# Substitutions in a nanobody against a general secretion pathway domain protein

The target was a general secretion pathway domain protein from Bacillaceae.

Target sequence, possibly one domain of the protein: MRYRMGPLEKEEVAGYIEHRMKQAGAKHPIFTPSALEAIALQSRGWPRVINTLATTCLLYGYQLKKEAIDEEVVRMAAEEMGY

Starting nanobody, numbered sequentially along its chain: QVQLVESGGGLVQAGGSLRLSCAASGNVRGIIFAGWYRQTPGSQRELVATILGRRSTSAGNTNYVDSVKGRFTISGDNAKNTVYLQMSSLKPEDTAVYYCNLNVALAGTRELYDYWGQGTQVTVSS

Backbone model:
Amino acid sequence: MRYRMGPLEKEEVAGYIEHRMKQAGAKHPIFTPSALEAIALQSRGWPRVINTLATTCLLYGYQLKKEAIDEEVVRMAAEEMGY
Amino acid sequence: QVQLVESGGGLVQAGGSLRLSCAASGNVRGIIFAGWYRQTPGSQRELVATILGRRSTSAGNTNYVDSVKGRFTISGDNAKNTVYLQMSSLKPEDTAVYYCNLNVALAGTRELYDYWGQGTQVTVSS
Repeated sequence: MRYRMGPLEKEEVAGYIEHRMKQAGAKHPIFTPSALEAIALQSRGWPRVINTLATTCLLYGYQLKKEAIDEEVVRMAAEEMGY
Repeated sequence: QVQLVESGGGLVQAGGSLRLSCAASGNVRGIIFAGWYRQTPGSQRELVATILGRRSTSAGNTNYVDSVKGRFTISGDNAKNTVYLQMSSLKPEDTAVYYCNLNVALAGTRELYDYWGQGTQVTVSS
């Protein structure tokens, strides 16, 4: 198990996503707890994968007029990007 | 790397039509999300239309700013990695520089990158 030596821990993923979205200067819908857990599991904590999944989720959420990013949106984003 | 080729702008009389194109070339697996934006001098860039790239044509796959609904149509051609904006019933207030923004999945990676076109002038005379 490599959680302690490399990628972000599950509880760190939410903060990482918020930090990256704040740097972009855009408001975004809230990721639900289940969405954050799904991103953490699919990414295995790797920031590059977290970035790709979260960004794709936001594009889908915007286009599909979602008020929050749920795990269904995460599943769609993962399938689209080949995760 | 990826290159964008924008085309289709120009001068047209009110009531006329133009079709803008934005093509991605290079090592591209596909366009995931795309949009057309426009900007007049002294204003911030305004979103015009958006499309989910590879899931064509359902009502959930396109969005428009209210001022262009029913007049503009965004569409895509996945085989050509190209996005279009068909503009009809043009009005003088549609005069602007139009920019495409493509969110592209590159071949050989599972990463998403965004690219912006150089802008093309659309001028609608009254």

All structures and outcomes described here were predicted by computation, and none was measured in an experiment.

## Step 1: R to K at position 110, L to K at position 112

Two substitutions were made in the binder's CDR3 loop, R to K at position 110 and L to K at position 112. Predicted binding was greatly reduced. R110 had rested against target M81, G82 and Y83, hydrogen bonding to the last two, while L112 lay against target T55 and M81. The variant could not be placed reliably, perhaps because burying a charge where leucine had been was costly. The starting design was retained.

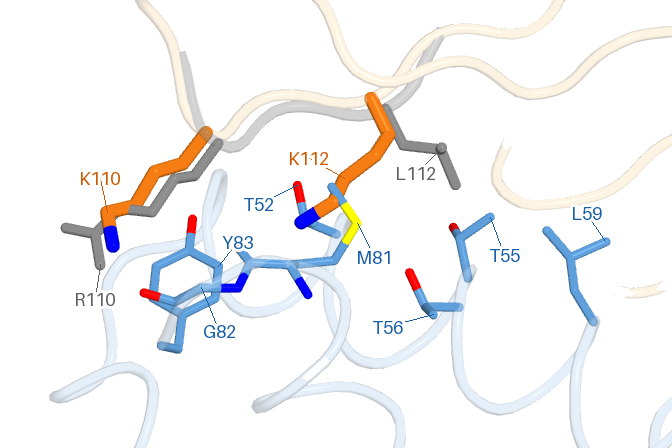
Lysines at binder positions 110 and 112, laid onto the earlier pose near target T55, M81 and Y83, with old side chains gray, new ones orange and target residues blue. These views use one predicted model apiece and draw its polar contacts as dashes; the text goes by what most predictions agree on, which may be fewer bonds.

## Step 2: L to Y at position 52, R to K at position 110

Pairing L to Y at position 52, in CDR2, with R to K at position 110 sharply reduced predicted binding. L52 had nestled against target Y60, Q63 and L64, where tyrosine may have been too bulky. No dependable pose emerged, however, and K110 was also a possible cause.

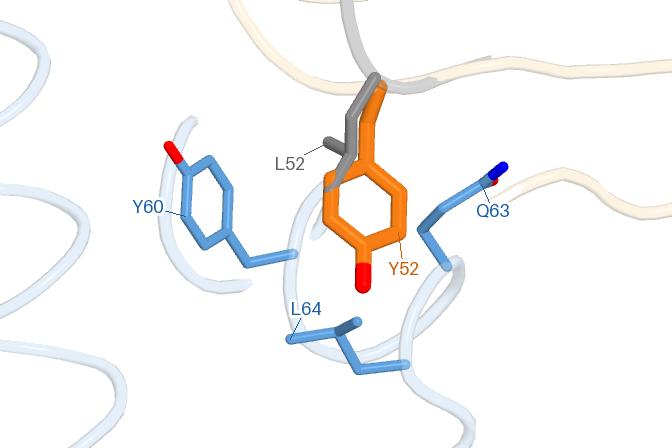
L to Y at position 52, overlaid on the earlier pose beside target Y60, Q63 and L64.

## Step 3: I to L at position 51, L to V at position 52

With I to L at position 51 and L to V at position 52, predicted binding was greatly reduced. I51 had only grazed target Q63, so the shortening of its better-packed CDR2 neighbor seemed the likelier cause. The variant's placement was too uncertain to confirm this.

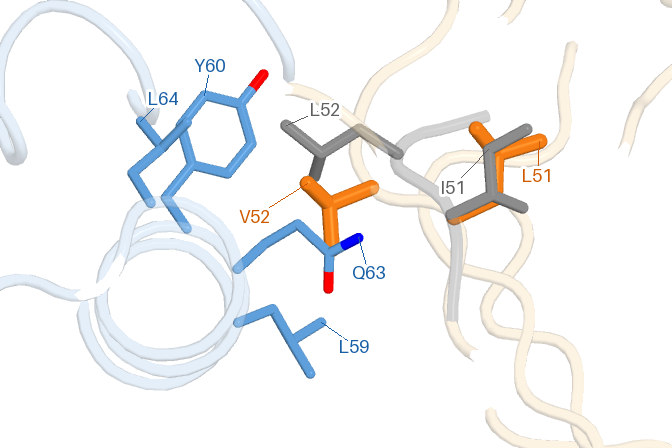
I to L at position 51 and L to V at position 52, on the earlier pose near target Y60, Q63 and L64.

## Step 4: R to G at position 29, R to L at position 110

The substitutions R to G at position 29, in CDR1, and R to L at position 110 strongly reduced predicted binding. Both arginines had donated hydrogen bonds to the target backbone, R29 at E80 and R110 at G82. Neither replacement had a side chain able to do this, and no convincing complex was obtained.

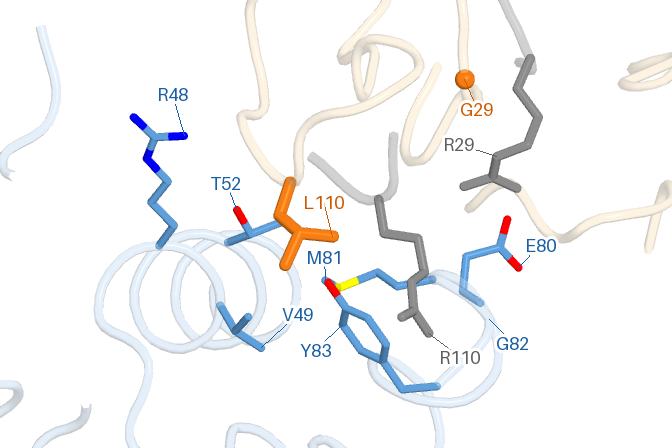
R to G at position 29 and R to L at position 110, with target E80, M81, G82 and Y83.

## Step 5: I to K at position 32, F to E at position 33

CDR1 received I to K at position 32 and F to E at position 33, and predicted binding was greatly reduced. I32 had leaned on target E80, and F33 had covered target L59, Y62 and Q63. The variant had no reliable pose. Charged groups resist leaving water, which probably made this pair a poor replacement for nonpolar packing.

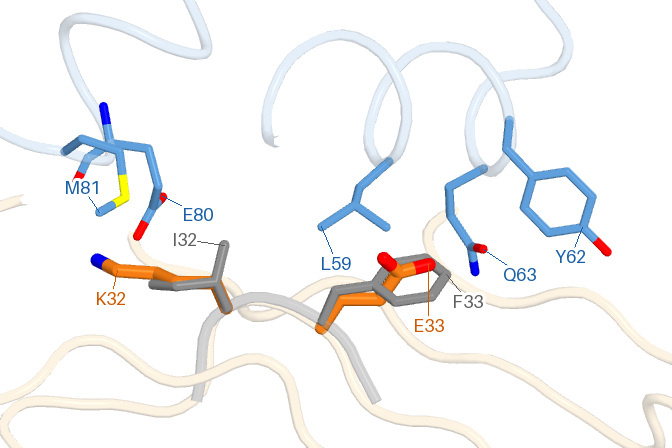
I to K at position 32 and F to E at position 33, on the earlier pose near target L59, Q63 and E80.

## Step 6: F to Y at position 33, E to I at position 111

Combining F to Y at position 33 with E to I at position 111, in CDR3, left predicted binding essentially unchanged. Y33 kept target L59 and Q63, adding a hydrogen bond to Q63 but losing Y62. I111 still touched target R48 without the former salt bridge, while binder R29 and L112 gained hydrogen bonds to target M81 and T52, respectively. Gains and losses may have balanced, and the pair was not kept.

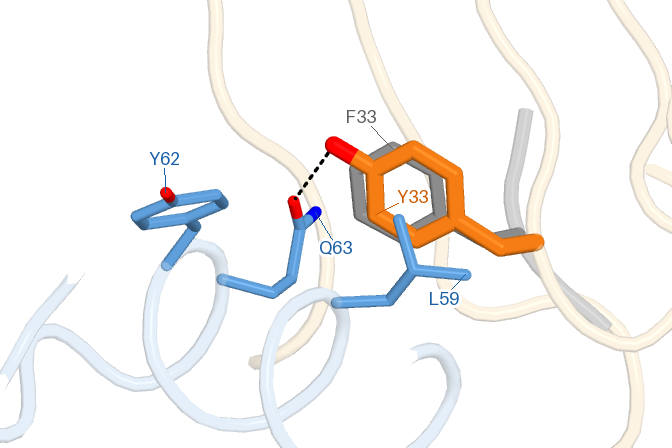
F to Y at position 33, beside target L59, Y62 and Q63.

## Step 7: R to G at position 110

On its own, R to G at position 110 left predicted binding about the same. Glycine gave up the arginine's contacts with target G82 and Y83 and merely brushed T52 and M81. The arginine therefore appeared dispensable, which shifted suspicion toward the partner substitutions in steps 1, 2 and 4 without clearing lysine or leucine here. R110 was retained.

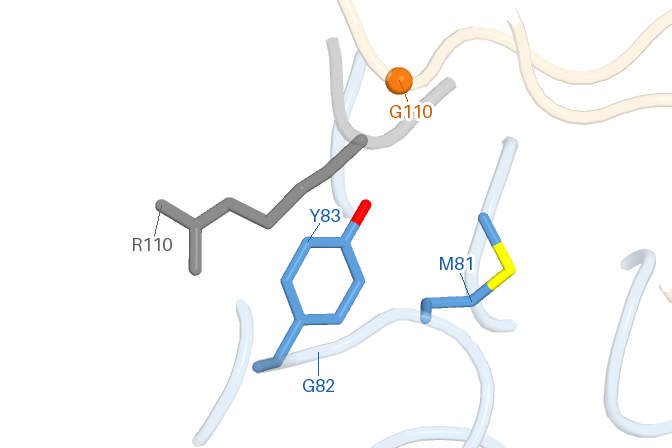
R to G at position 110, near target M81, G82 and Y83.

## Step 8: E to S at position 111, L to K at position 112

After E to S at position 111 and L to K at position 112, predicted binding was greatly reduced, and the binder could not be positioned with confidence. The salt bridge from E111 to target R48 had been expendable in step 6. That pointed to K112, which again replaced the leucine facing target T55 and M81 with a charge.

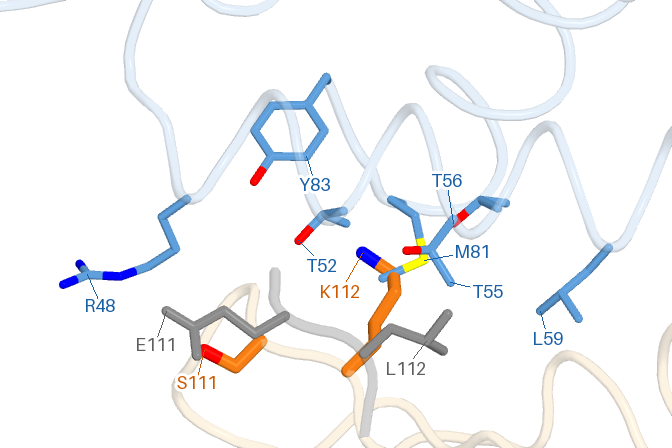
E to S at position 111 and L to K at position 112, on the earlier pose near target R48, T55 and M81.

## Step 9: L to Q at position 52, R to K at position 110

Together, L to Q at position 52 and R to K at position 110 sharply reduced predicted binding. No trustworthy pose was found. Polar glutamine may have been unable to reproduce leucine's packing against target Y60 and L64, although its effect could not be separated from that of K110.

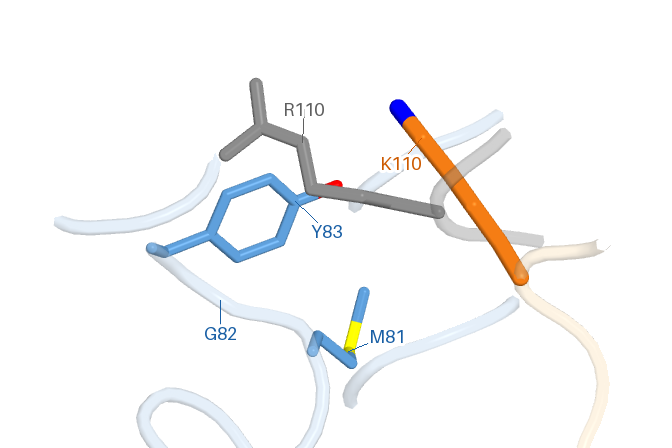
R to K at position 110, with target M81, G82 and Y83.

## Step 10: I to T at position 51

The single substitution I to T at position 51 left predicted binding roughly unchanged. Threonine, like isoleucine, made only glancing contact with target Q63, which probably explained why a smaller, more polar residue was tolerated. It was not carried forward.

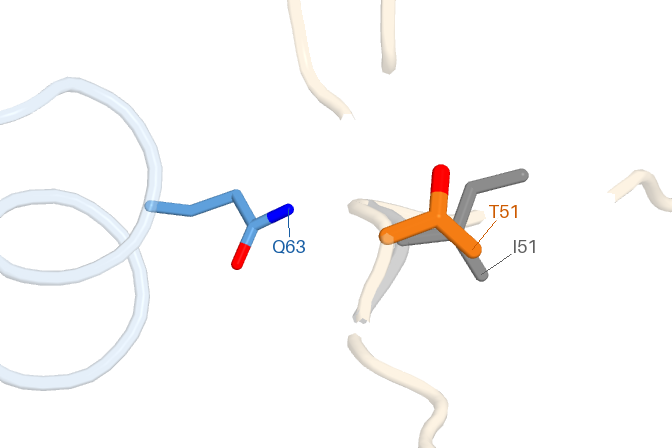
I to T at position 51, beside target Q63.

## Step 11: I to H at position 32, L to Q at position 52

When I to H at position 32 accompanied L to Q at position 52, predicted binding was greatly reduced. Two nonpolar side chains, one against target E80 and the other against Y60, Q63 and L64, had become polar, and the pose was unresolved. Every replacement of L52 had fared badly, suggesting a preference for leucine, although none was made alone.

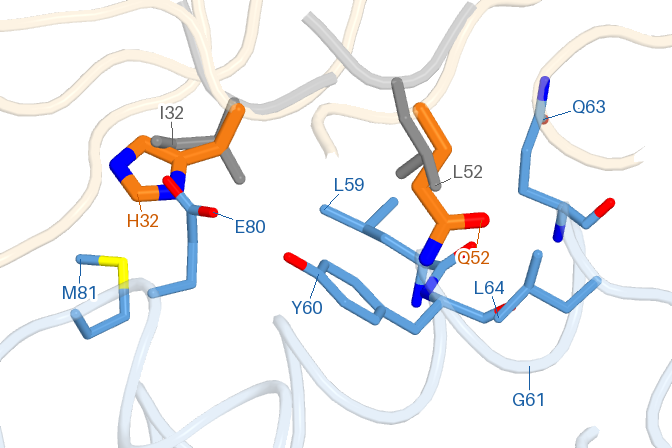
I to H at position 32 and L to Q at position 52, on the earlier pose near target Y60, L64 and E80.

## Step 12: E to D at position 111

With E to D at position 111, predicted binding was essentially unchanged. Aspartate is one carbon shorter but carries the same charge, and it preserved both the packing and the salt bridge with target R48. The starting nanobody remained the best design so far.

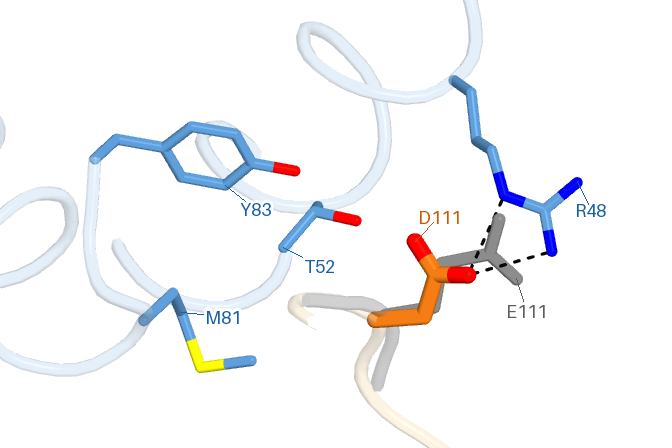
E to D at position 111, near target R48 and T52.

## Step 13: N to K at position 103

In CDR3, N to K at position 103 improved predicted binding. Both residues lay against target L59, and the only other change was that binder T50 lost contact with target Y62, so the contacts did not explain the gain. Lysine's longer hydrocarbon stem may have suited the leucine better. This variant became the best design so far.

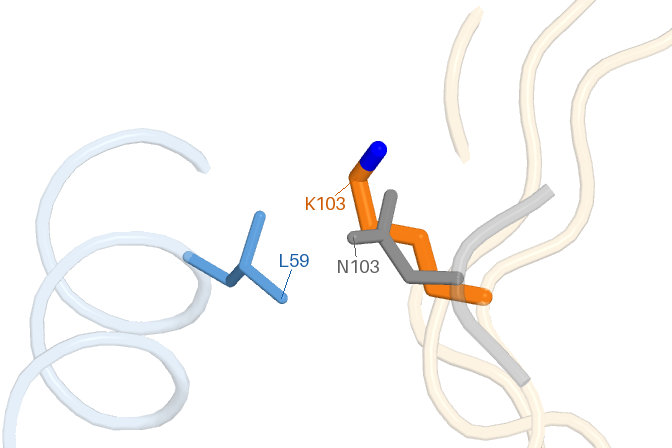
N to K at position 103, beside target L59.

## Step 14: T to R at position 50, R to P at position 55

Adding T to R at position 50 and R to P at position 55 strongly reduced predicted binding. T50 had hydrogen bonded to target Q63 through both backbone and side chain, and R55 had formed salt bridges with target E79 and E80. No reliable complex resulted. Arginine could have crowded Q63, or proline could have distorted CDR2 while removing a useful charge. Both were discarded.

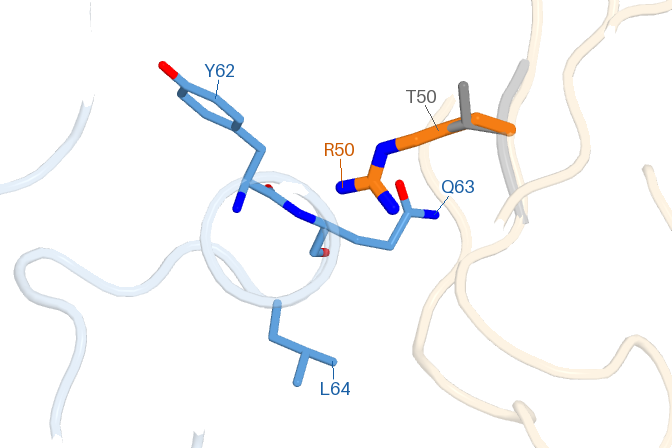
T to R at position 50, overlaid on the earlier pose near target Y62, Q63 and L64.

## Step 15: F to V at position 33, L to I at position 112

With F to V at position 33 and L to I at position 112, predicted binding was improved. V33 kept the contacts with target L59 and Q63, while I112 reached target T55 and T56 as well as the M81 that leucine had touched. Binder I32 also settled against target T56, L59 and Y60, possibly because its smaller neighbor allowed a closer approach.

This broader packing apparently outweighed losses in CDR2, including a salt bridge from R54 to target E80. Neither substitution could be credited alone, and both joined K103 in the best design so far.

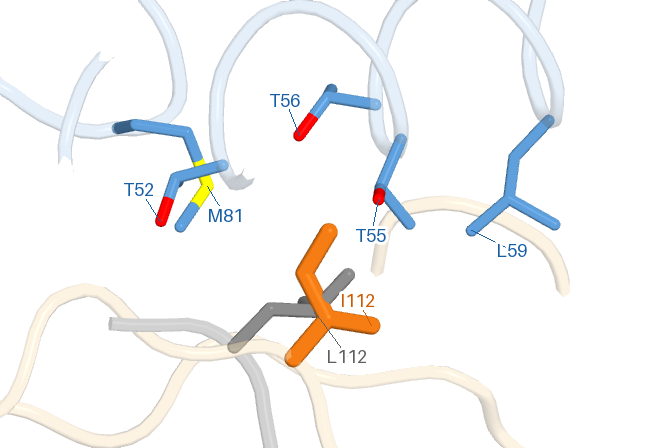
L to I at position 112, among target T52, T55, T56, L59 and M81.

## Step 16: R to E at position 54, E to D at position 111

The combination of R to E at position 54, in CDR2, and E to D at position 111 reduced predicted binding. R54 had lain against target M76 and formed a salt bridge with E79, whereas E54 made no lasting contact. D111 gained a salt bridge to target R48, so the charge reversal near acidic E79 seemed the likelier cause. Neither substitution was kept.

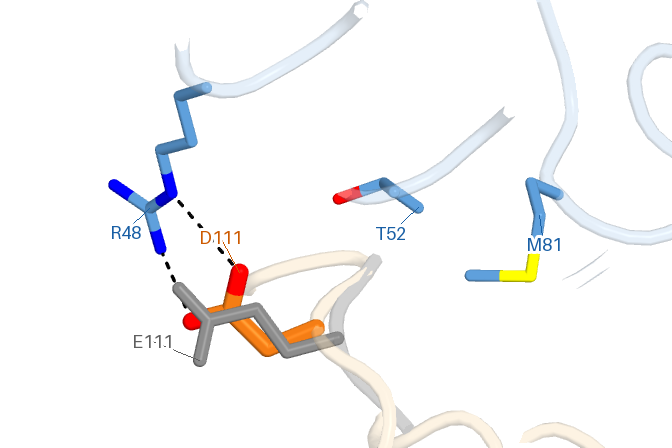
E to D at position 111, with target R48, T52 and M81.

## Step 17: V to Y at position 33, I to L at position 112

Following V to Y at position 33 and I to L at position 112, predicted binding was reduced. Y33 held target L59 but lost Q63, and L112 held target M81 but lost T55 and T56. Binder I32 withdrew from target T56, L59 and Y60, although CDR2 regained some contacts. This near reversal of step 15 supported the packing explanation, and V33 and I112 stayed.

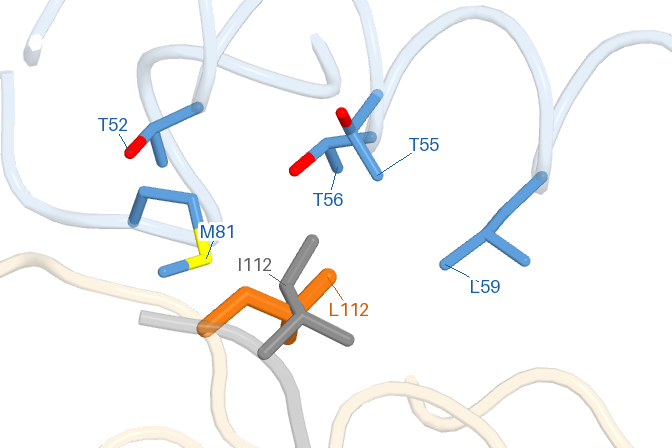
I to L at position 112, near target T55, T56 and M81.

## Step 18: G to S at position 30, A to L at position 105

Introducing G to S at position 30, in CDR1, and A to L at position 105, in CDR3, improved predicted binding. Glycine had scarcely reached target E80, whereas serine packed against it and formed a hydrogen bond. Leucine, like alanine, touched target M81 but offered more nonpolar surface. The backbone of binder G53 gained a hydrogen bond to target Y60, while R110 lost its packing against target Y83 and I112 against M81. Either substitution could have supplied the gain, and both were carried forward.

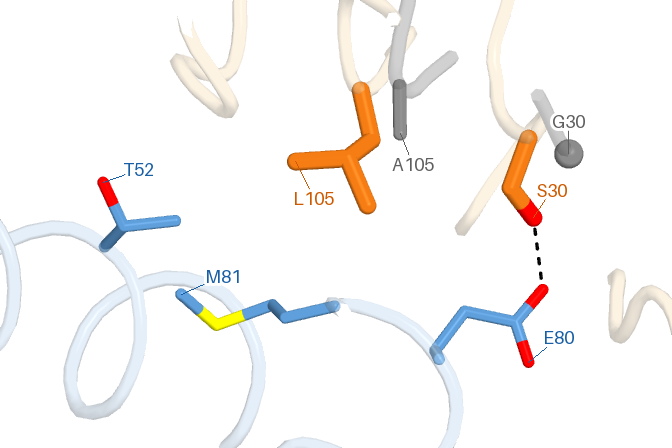
G to S at position 30 and A to L at position 105, with target T52, E80 and M81.

## Step 19: R to L at position 54

Made alone, R to L at position 54 greatly reduced predicted binding. The packing against target M76 and the salt bridge with E79 disappeared, and leucine made only a backbone hydrogen bond to target E80. Other contacts shifted too, with binder V33 losing target Q63 and G53 losing Y60. Together with step 16, this suggested that a positive side chain helped anchor CDR2 beside the target's glutamates. R54 was retained.

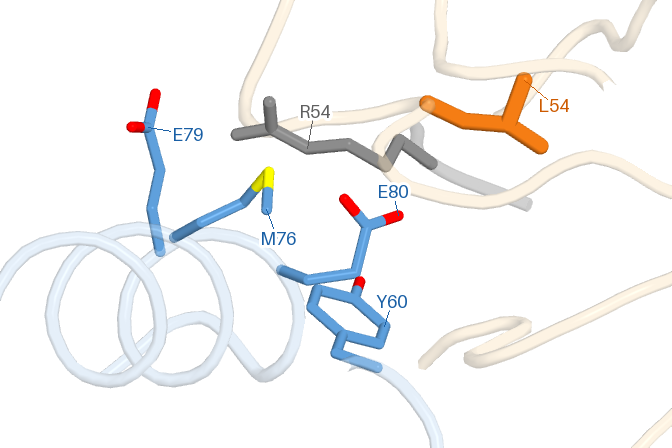
R to L at position 54, near target Y60, M76, E79 and E80.

## The resulting design

The best design overall came from step 18 and carried S30, V33, K103, L105 and I112. Its predicted binding was greatly improved over the start, although the modelled interface was only moderately confident.

Final sequence: QVQLVESGGGLVQAGGSLRLSCAASGNVRSIIVAGWYRQTPGSQRELVATILGRRSTSAGNTNYVDSVKGRFTISGDNAKNTVYLQMSSLKPEDTAVYYCNLKVLLAGTREIYDYWGQGTQVTVSS

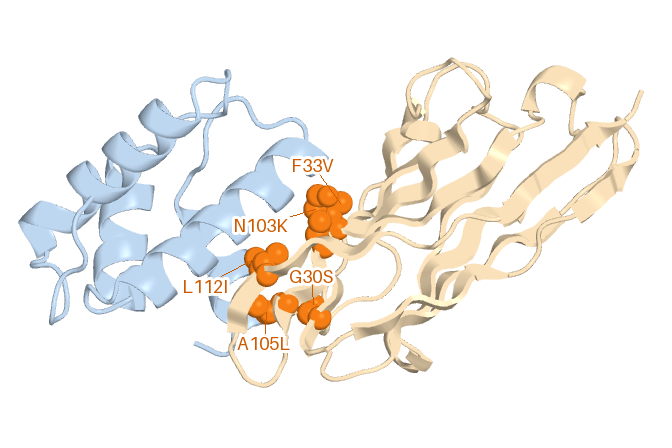
The final complex, with the target pale blue, the binder pale orange and side chains that differ from the start as orange spheres.

## What the predictions favored for this target

Against the target's helical surface from T52 to Q63, the predictions favored aliphatic side chains: binder I32, V33, L52 and I112. Valine at 33 with isoleucine at 112 did better than an aromatic residue with leucine. Lysine was preferred to asparagine at 103, beside target L59, while polar binder residues T50, N61 and N63 hydrogen bonded to target Q63.

Around target E79, E80 and M81, the predictions favored a positive charge and hydrogen bond donors next to nonpolar packing. Binder R54 had the clearest support, and S30 and L105 were favored as a pair. Binder R29 and R55 also hydrogen bonded to target E80. Binder positions 51, 110 and 111 tolerated some changes without benefit.

The predictions argued against a nonpolar or acidic residue at binder position 54. On the less certain evidence of paired substitutions, they also argued against replacing L52, placing charges at 32, 33 or 112, and combining arginine at 50 with proline at 55.